The target is a DUF4097 domain-containing protein from Staphylococcus.

Target sequence: MNIHDTRLKHADIMKDSGSLNISNAKVESVNFNNETANLNINNSLIKNSRFKGNYSEMRVNESKVKDSLFLVDKGFIDFKHMASESDIKASIKQGSIHLSYKTKTKNTLLKLHPGAGKAKVNNKYFEKGKVGQSDNVIEFYTIKGDITIK

Starting minibinder: EPFDIDVSGDGTIKIYYFGNVYSFNYKKMSFEELKKKVDEIQKKAKPQYDEKSGSYATLGVSTSKEGNSVLLEIVYKSKNDFTRVFLELERKDN

Here is the predicted structure of the unmutated complex.
């Protein structure tokens, strides 16, 4: 399922399998629930959305995310080359969460909660988990897996 | 899956539904042309039922009352699989 170069006002998607691909889009609200489906988001602005999967690989690249939730039982959640000032909550039971920024972020607070894994912040602009003010919160949870911020 | 949806940035929607392809542009039409087109597609896109497997599917396509959005729904149920897709696509992008 492919959505690209458009504005998505609302979507409610339940898929047992397959993929959801969103590219170069402005998303006002999405509710996505899957069993074994994959999520790929590229070059997009995502707001007020919820993405949940049981066995899911979620990749968000070169995007900005605001007020959104990512939930995975087993798989991974990867936020690569993200725009400044994203506000994200993510939780994974078995697997890792990765975040990297395209440029220096602003006004961001990290709240990292690894279970049996480790949280590693390898980004020089974060001092004690913070850059500037705390307007944007990155809140990540794992049970078995690592959290990596670059 | 016996269905898929592709939405492109120029406003082209392609709906793959049980071997049929319904294609239209929701941004490059007047509201009256769009309403006529989606109504035409809806008349052609019959509910699908496979008596042998007990699988069924439906396709819904319409415009919002104000004509500023296109609404798409696919429901598919088989013995071991369930999918529901609901999309609201805004005709005017900034």
């Amino acid at each position: 399922m492919n959505i690209h170069d458009t504005r998505l006002k609302h979507a409610d998607i339940m898929k047992d399998s397959g993929s959801l691909n969103i590219s170069n889009a402005k998303v006002e609200s999405v509710n996505f629930n899957n069993e074994t489906a994959n999520l790929n988001i590229n070059n997009s602005l995502i707001k007020n959305s919820r993405f949940k999967g049981n066995y899911s690989e979620m990749r968000v690249n070169e995007s900005k995310v605001k007020d959104s939730l990512f939930l995975v039982d087993k798989g991974f959640i990867d936020f690569k080359h993200m725009a400044s000032e994203s506000d994200i909550k993510a939780s994974i039971k078995q697997g890792s969460i990765h975040l990297s920024y395209k440029t220096k972020t602003k006004n961001t607070l990290l709240k990292l909660h690894p279970g049996a894994g480790k949280a590693k912040v390898n980004n020089k602009y974060f001092e004690k988990g913070k850059v500037g003010q705390s307007d944007n919160v990155i809140e990540f949870y794992t049970i078995k897996g690592d959290i990596t911020i670059k | 899956e016996p269905f898929d949806i592709d939405v492109s940035g120029d406003g082209t929607i392609k709906i793959y539904y049980f071997g049929n392809v319904y294609s239209f542009n929701y941004k490059k039409m007047s509201f009256e042309e769009l309403k006529k087109k989606v109504d035409e597609i809806q008349k052609k896109a019959k509910p699908q039922y496979d008596e042998k497997s007990g699988s069924y599917a439906t396709l819904g396509v319409s415009t919002s009352k104000e004509g500023n959005s296109v609404l798409l729904e696919i429901v598919y149920k088989s013995k071991n699989d369930f999918t529901r897709v609901f999309l609201e696509l805004e005709r005017k992008d900034n």

All structures here are computed, and each effect reflects how a structure prediction model rates the interface rather than any measurement.

## Variant 1: K27R, L87M, E88L

With K27R, L87M and E88L, the binder is about as likely to bind, by the model, as the starting design, which remains the parent (the best design so far). On binder strand 7, M87 packs against target I3, L8 and A11, whereas leucine meets M1 and I3. L88 loses the salt bridge to target K9 but retains the packing and backbone hydrogen bonds with K9 and H10. Binder loop residue 27 only grazes the target, at D5 instead of T6.

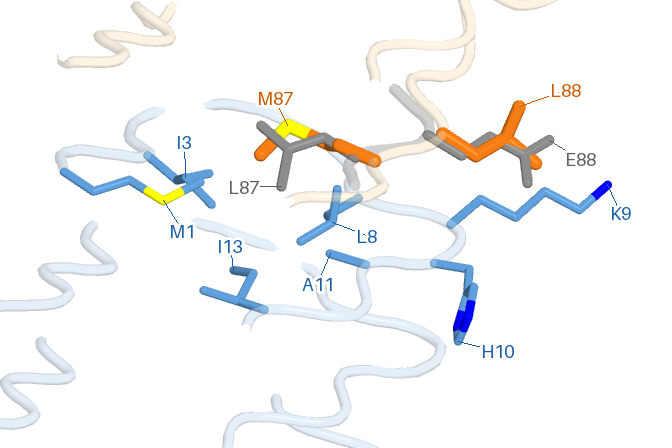
L87M and E88L near target M1, I3, L8, K9 and H10, with old side chains in gray, new ones in orange and target residues in blue. The close-ups each come from a single predicted structure, whose polar contacts are dashed; the text counts only contacts that most of the models share.

## Variant 2: Y26S, F82L, E88A

Y26S, F82L and E88A come out level with the parent in the prediction and are not kept. S26 loses the hydrogen bond to target T6, and L82 only brushes target M14 through D16, where phenylalanine packs and pairs its backbone. A88 gives up its side-chain contacts but keeps the backbone bonds to target K9 and H10, suggesting that strand pairing matters more here than the salt bridge.

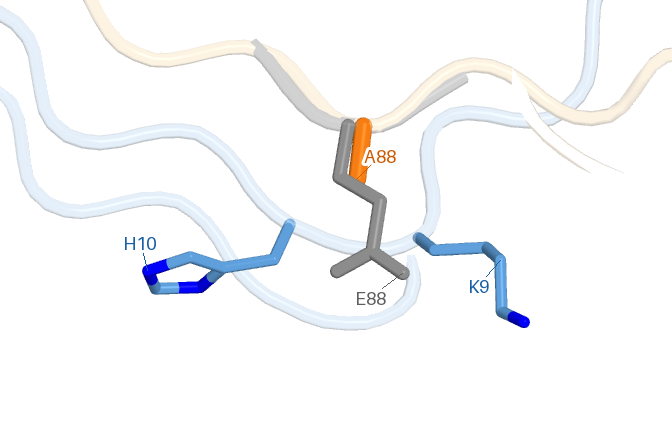
E88A beside target K9 and H10.

## Variant 3: R84K

R84K alone leaves expected binding about the same, so the parent stands. Lysine loses arginine's salt bridge to target D12, while the backbone bond to target M14 persists. That charge pair appears dispensable.

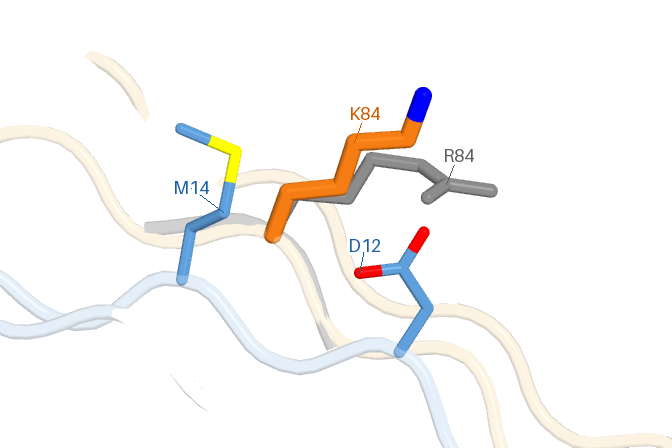
R84K with target D12 and M14.

## Variant 4: K27N

K27N comes out ahead in the prediction and becomes the parent. The old lysine just reaches target T6, and asparagine makes no lasting target contact. Elsewhere, binder I5 gains packing against target M1, binder L89 loses its packing with target L8, and binder E90 loses its salt bridge to target R7. These shifts do not clearly explain the gain.

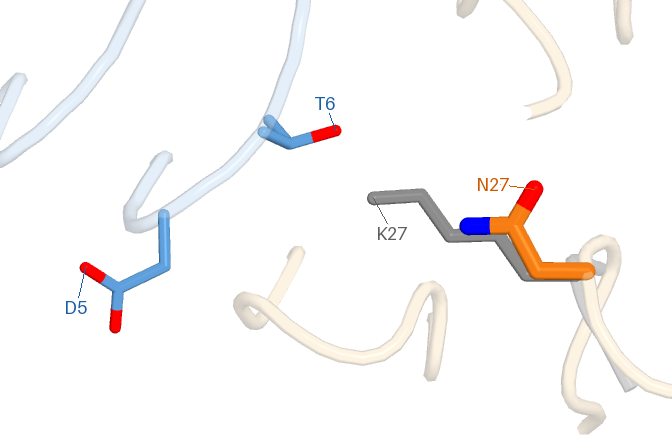
K27N near target D5 and T6.

## Variant 5: F82K, R84K

The variant with F82K and R84K is expected to be a much stronger binder, and both mutations carry forward. K82 preserves phenylalanine's packing against target M14 and its backbone bonds to D16, while K84 trades the salt bridge with target D12 for packing against M14. Binder D81 gains a hydrogen bond to target S17, and binder Y26 loses its bond to target T6.

Since R84K alone changes little on the starting design, F82K is the likelier source, though the pair may cooperate. Lysine's long hydrocarbon stem can cover methionine, and its positive charge may ease the repulsion between binder D81 and target D16.

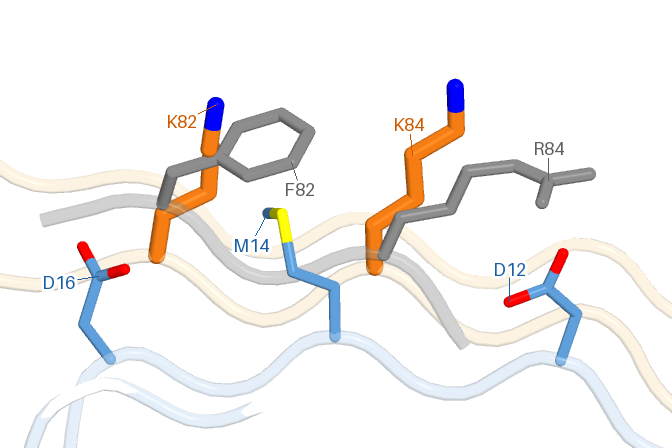
F82K and R84K alongside target D12, M14 and D16.

## Variant 6: D4M, T83R

D4M and T83R make the design far less likely to bind, by the model, and are dropped. In the parent, D4 hydrogen-bonds to the backbone of target M1, and T83 lies against target K15. The variant cannot be placed reliably on the target, so its contacts are unknown. Methionine cannot reproduce aspartate's hydrogen bond, and arginine may repel K15; either could contribute.

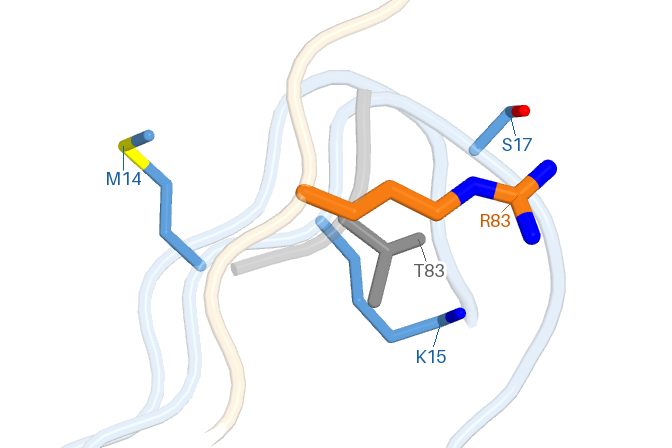
T83R with target M14, K15 and S17.

## Variant 7: V7R, D81E

Combining V7R with D81E puts the variant far behind in the prediction, and the parent stays. On binder strand 1, V7 pairs its backbone with target N2 and H4 and packs against I3. Arginine instead contacts target D5 and T6, and binder D6 and G9 lose their bonds to H4. E81 loses the hydrogen bond to target S17. Disrupted strand 1 pairing is a plausible cause, despite new packing by binder L87, but neither mutation is isolated.

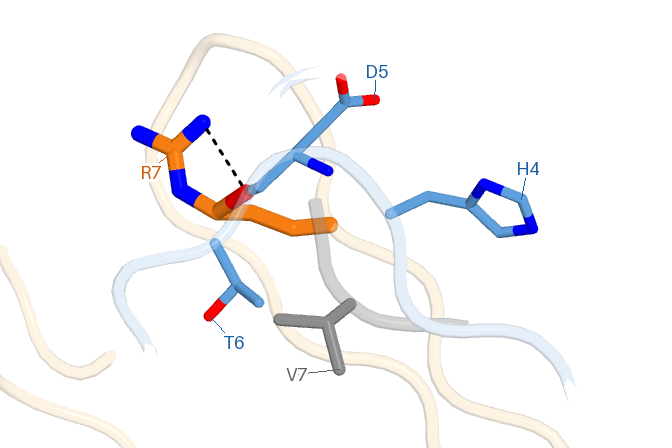
V7R near target H4, D5 and T6, with the old binder laid onto the new pose.

## Variant 8: S8M, G9L, E90L

S8M, G9L and E90L give what is expected to be a much weaker binder, and none is kept. L9 rests against target D5 but loses glycine's backbone bond to H4, and binder D6 switches its hydrogen bond from target H4 to N2. Binder position 8 remains marginal, while L90 gains a backbone bond to target R7 and packing with R7 and K9. Glycine allows backbone shapes that leucine disfavors, so the loss may originate at position 9.

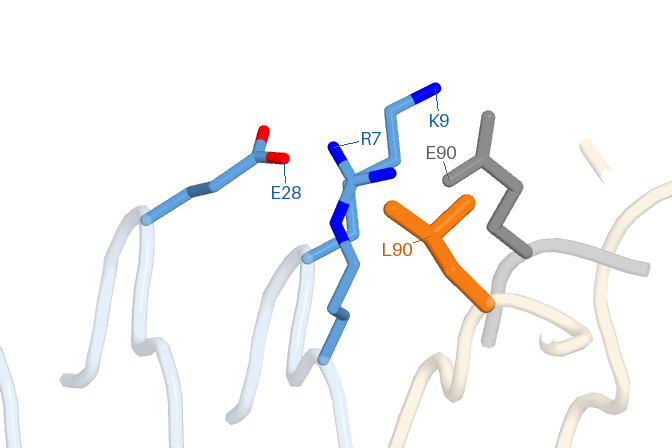
E90L beside target R7, K9 and E28.

## Variant 9: V7L, E88M

With V7L and E88M, modelled binding becomes far less likely, so the parent is unchanged. L7 packs against target T6 instead of I3 and loses the backbone pairing with N2 and H4, though its backbone retains a hydrogen bond to H4. M88 loses the salt bridge to target K9. Earlier variants tolerate losing that bridge, which points toward V7L: valine's compact, β-branched shape may suit this strand better.

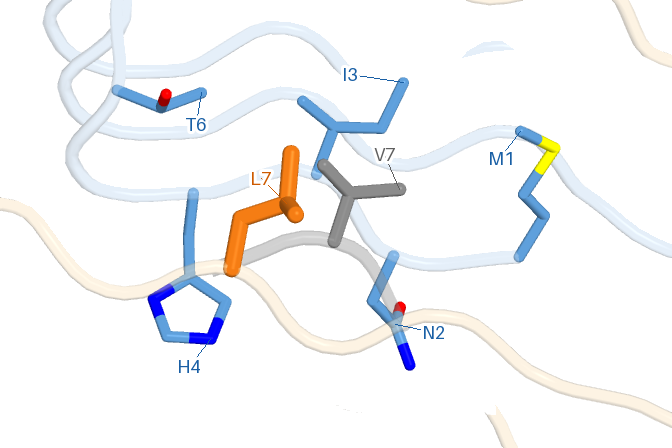
V7L with target M1 through H4 and T6.

## Variant 10: G9D, L87Y

G9D and L87Y come out far behind in the prediction and are discarded. The parent's G9 forms a backbone bond with target H4, and its L87 sits against target M1 and A11. The model finds no dependable arrangement for the variant. Losing glycine's flexibility and crowding a hydrophobic contact are both possible causes.

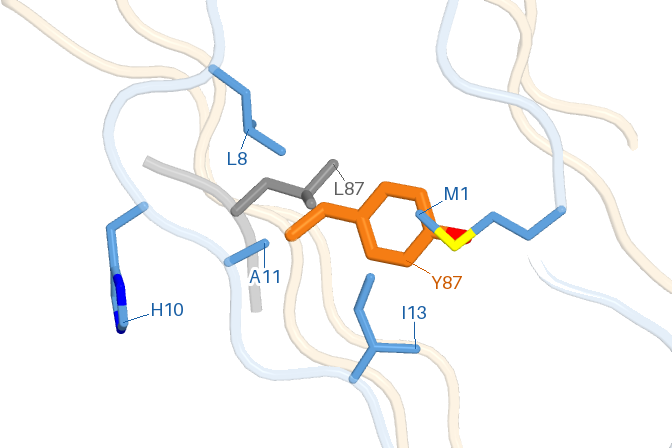
L87Y near target M1, L8, A11 and I13, with the variant laid onto the parent's pose.

## Variant 11: T83S, F86Y, E90F

T83S, F86Y and E90F leave predicted binding essentially unchanged and are not adopted. S83 replaces packing against target K15 with a hydrogen bond. Y86 retains its contact with target H10 and backbone bond to D12, and adds packing against D12. F90 lies against target R7, K9 and E28, where glutamate only skims R7. The added contact brings no evident net benefit.

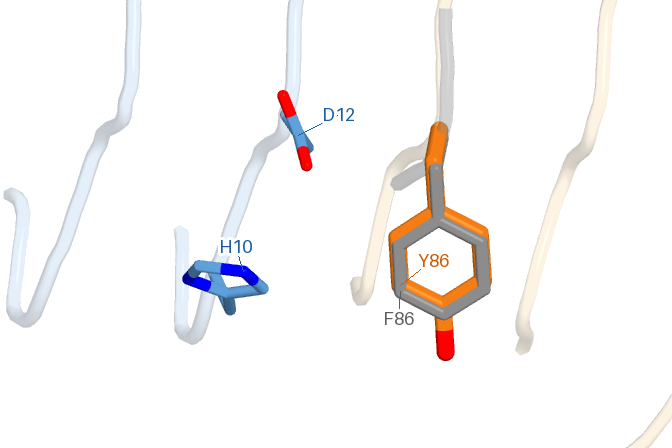
F86Y next to target H10 and D12.

## Variant 12: I5V, K37I, T63I

I5V, K37I and T63I make the design more likely to bind, by the model, and all enter the parent. V5 keeps isoleucine's packing against target M1 and its backbone bond to N2. Binder positions 37, in the helix, and 63, in strand 5, make no consistent target contact before or after. The contacts do not explain the gain, which might arise within the binder's own fold.

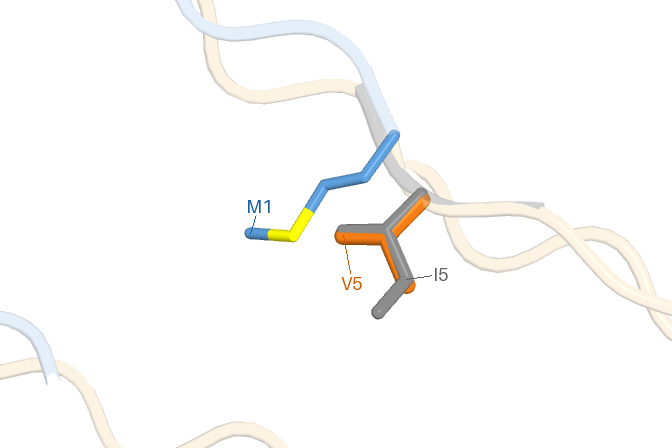
I5V beside target M1.

## Variant 13: D81Y, L87Y

The D81Y and L87Y variant is expected to be a weaker binder and is set aside. Y81 packs against target S17 instead of hydrogen-bonding to it, and binder T83 loses a hydrogen bond to target K15. Y87 keeps contact with target A11 but loses M1. Both variants containing L87Y fall behind, suggesting that the ring fits poorly, although neither tests it alone.

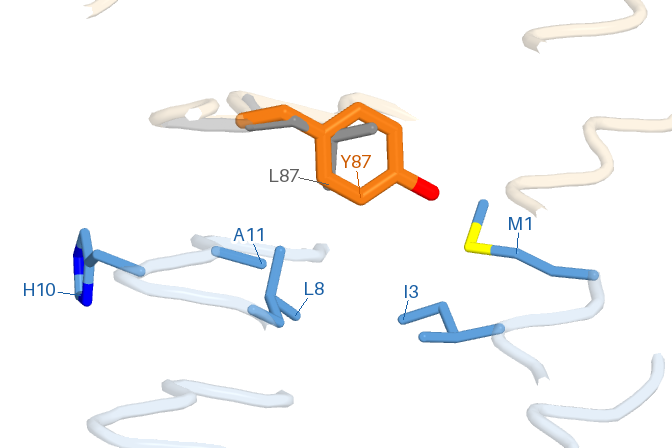
L87Y with target M1, I3, L8, H10 and A11.

## Variant 14: D6E

D6E finishes about even with the parent in the prediction and is not kept. Glutamate preserves the hydrogen bond to target H4 and adds packing against it. The longer side chain seems to fit without offering an advantage.

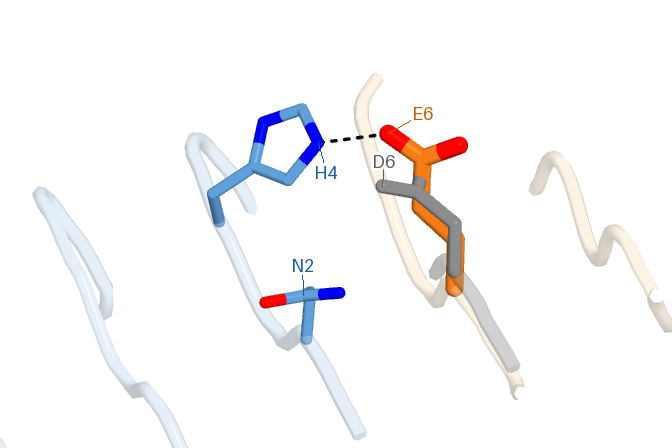
D6E near target N2 and H4.

## Variant 15: D6N

D6N is expected to bind about as well as the parent, which is retained. Asparagine also hydrogen-bonds to target H4, and binder S8 gains a bond to the same histidine. Together with D6E, this suggests that a polar partner suffices here, charged or not.

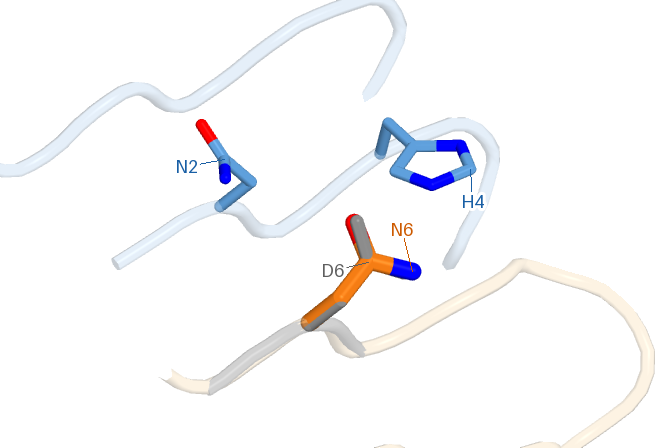
D6N near target N2 and H4.

## Variant 16: K84R, F86L

K84R and F86L make no appreciable difference to modelled binding and are not carried forward. R84 keeps the backbone bond to target M14. L86 keeps the backbone bond to target D12 but loses the ring's packing against H10. Strand pairing again seems to matter more than these side chains, and the tolerance of arginine supports F82K as the likelier contributor in variant 5.

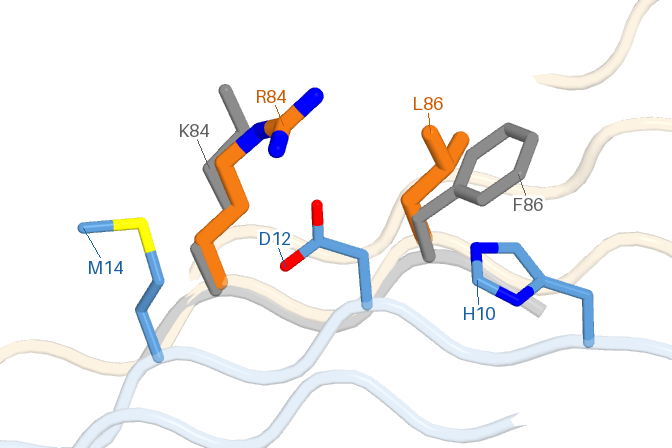
K84R and F86L alongside target H10, D12 and M14.

## Final design and target preferences

The best design is variant 12, which carries I5V, K27N, K37I, T63I, F82K and R84K. It comes out far ahead of the start in the prediction, with a confidently modelled interface.

Final sequence: EPFDVDVSGDGTIKIYYFGNVYSFNYNKMSFEELKKIVDEIQKKAKPQYDEKSGSYATLGVSISKEGNSVLLEIVYKSKNDKTKVFLELERKDN

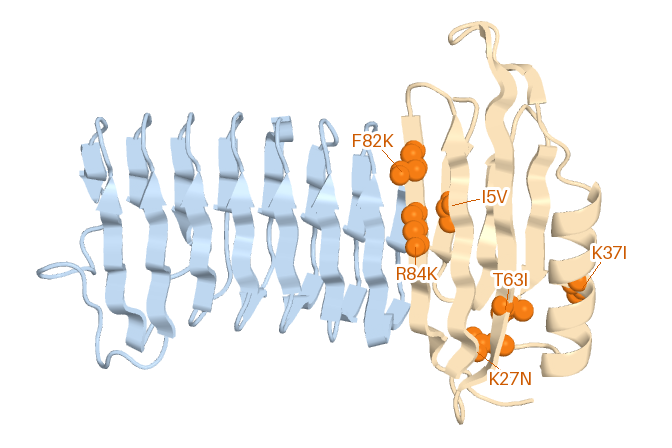
The whole final complex, with the target in pale blue, the binder in pale orange and side chains that differ from the start as orange spheres.

The predictions favor a binder that pairs backbones with the target's strands: binder strand 1 and its following loop along target N2 to H4, and strand 7 along target H10 to D16. On the first stretch, they favor valine at binder position 7 against target I3, glycine at 9, valine or isoleucine at 5 against target M1, and a hydrogen-bonding side chain at 6 for target H4.

On the second, they favor lysine at binder position 82 near target M14 and D16, a small hydroxyl side chain at 83 beside target K15, and aliphatic residues at 85 and 87 over target M1, A11 and I13, though 85 is never varied. Binder positions 84, 86, 88 and 90 appear more permissive, and their salt bridges seem optional. Binder N27, I37 and I63 come with predicted gains despite lacking steady target contact.

The changes to avoid in the binder are larger residues at 7, replacement of G9, arginine at 83, tyrosine at 87, and loss of the hydrogen-bonding aspartates at 4 and 81. Each of these cautions is inferred from variants with more than one mutation.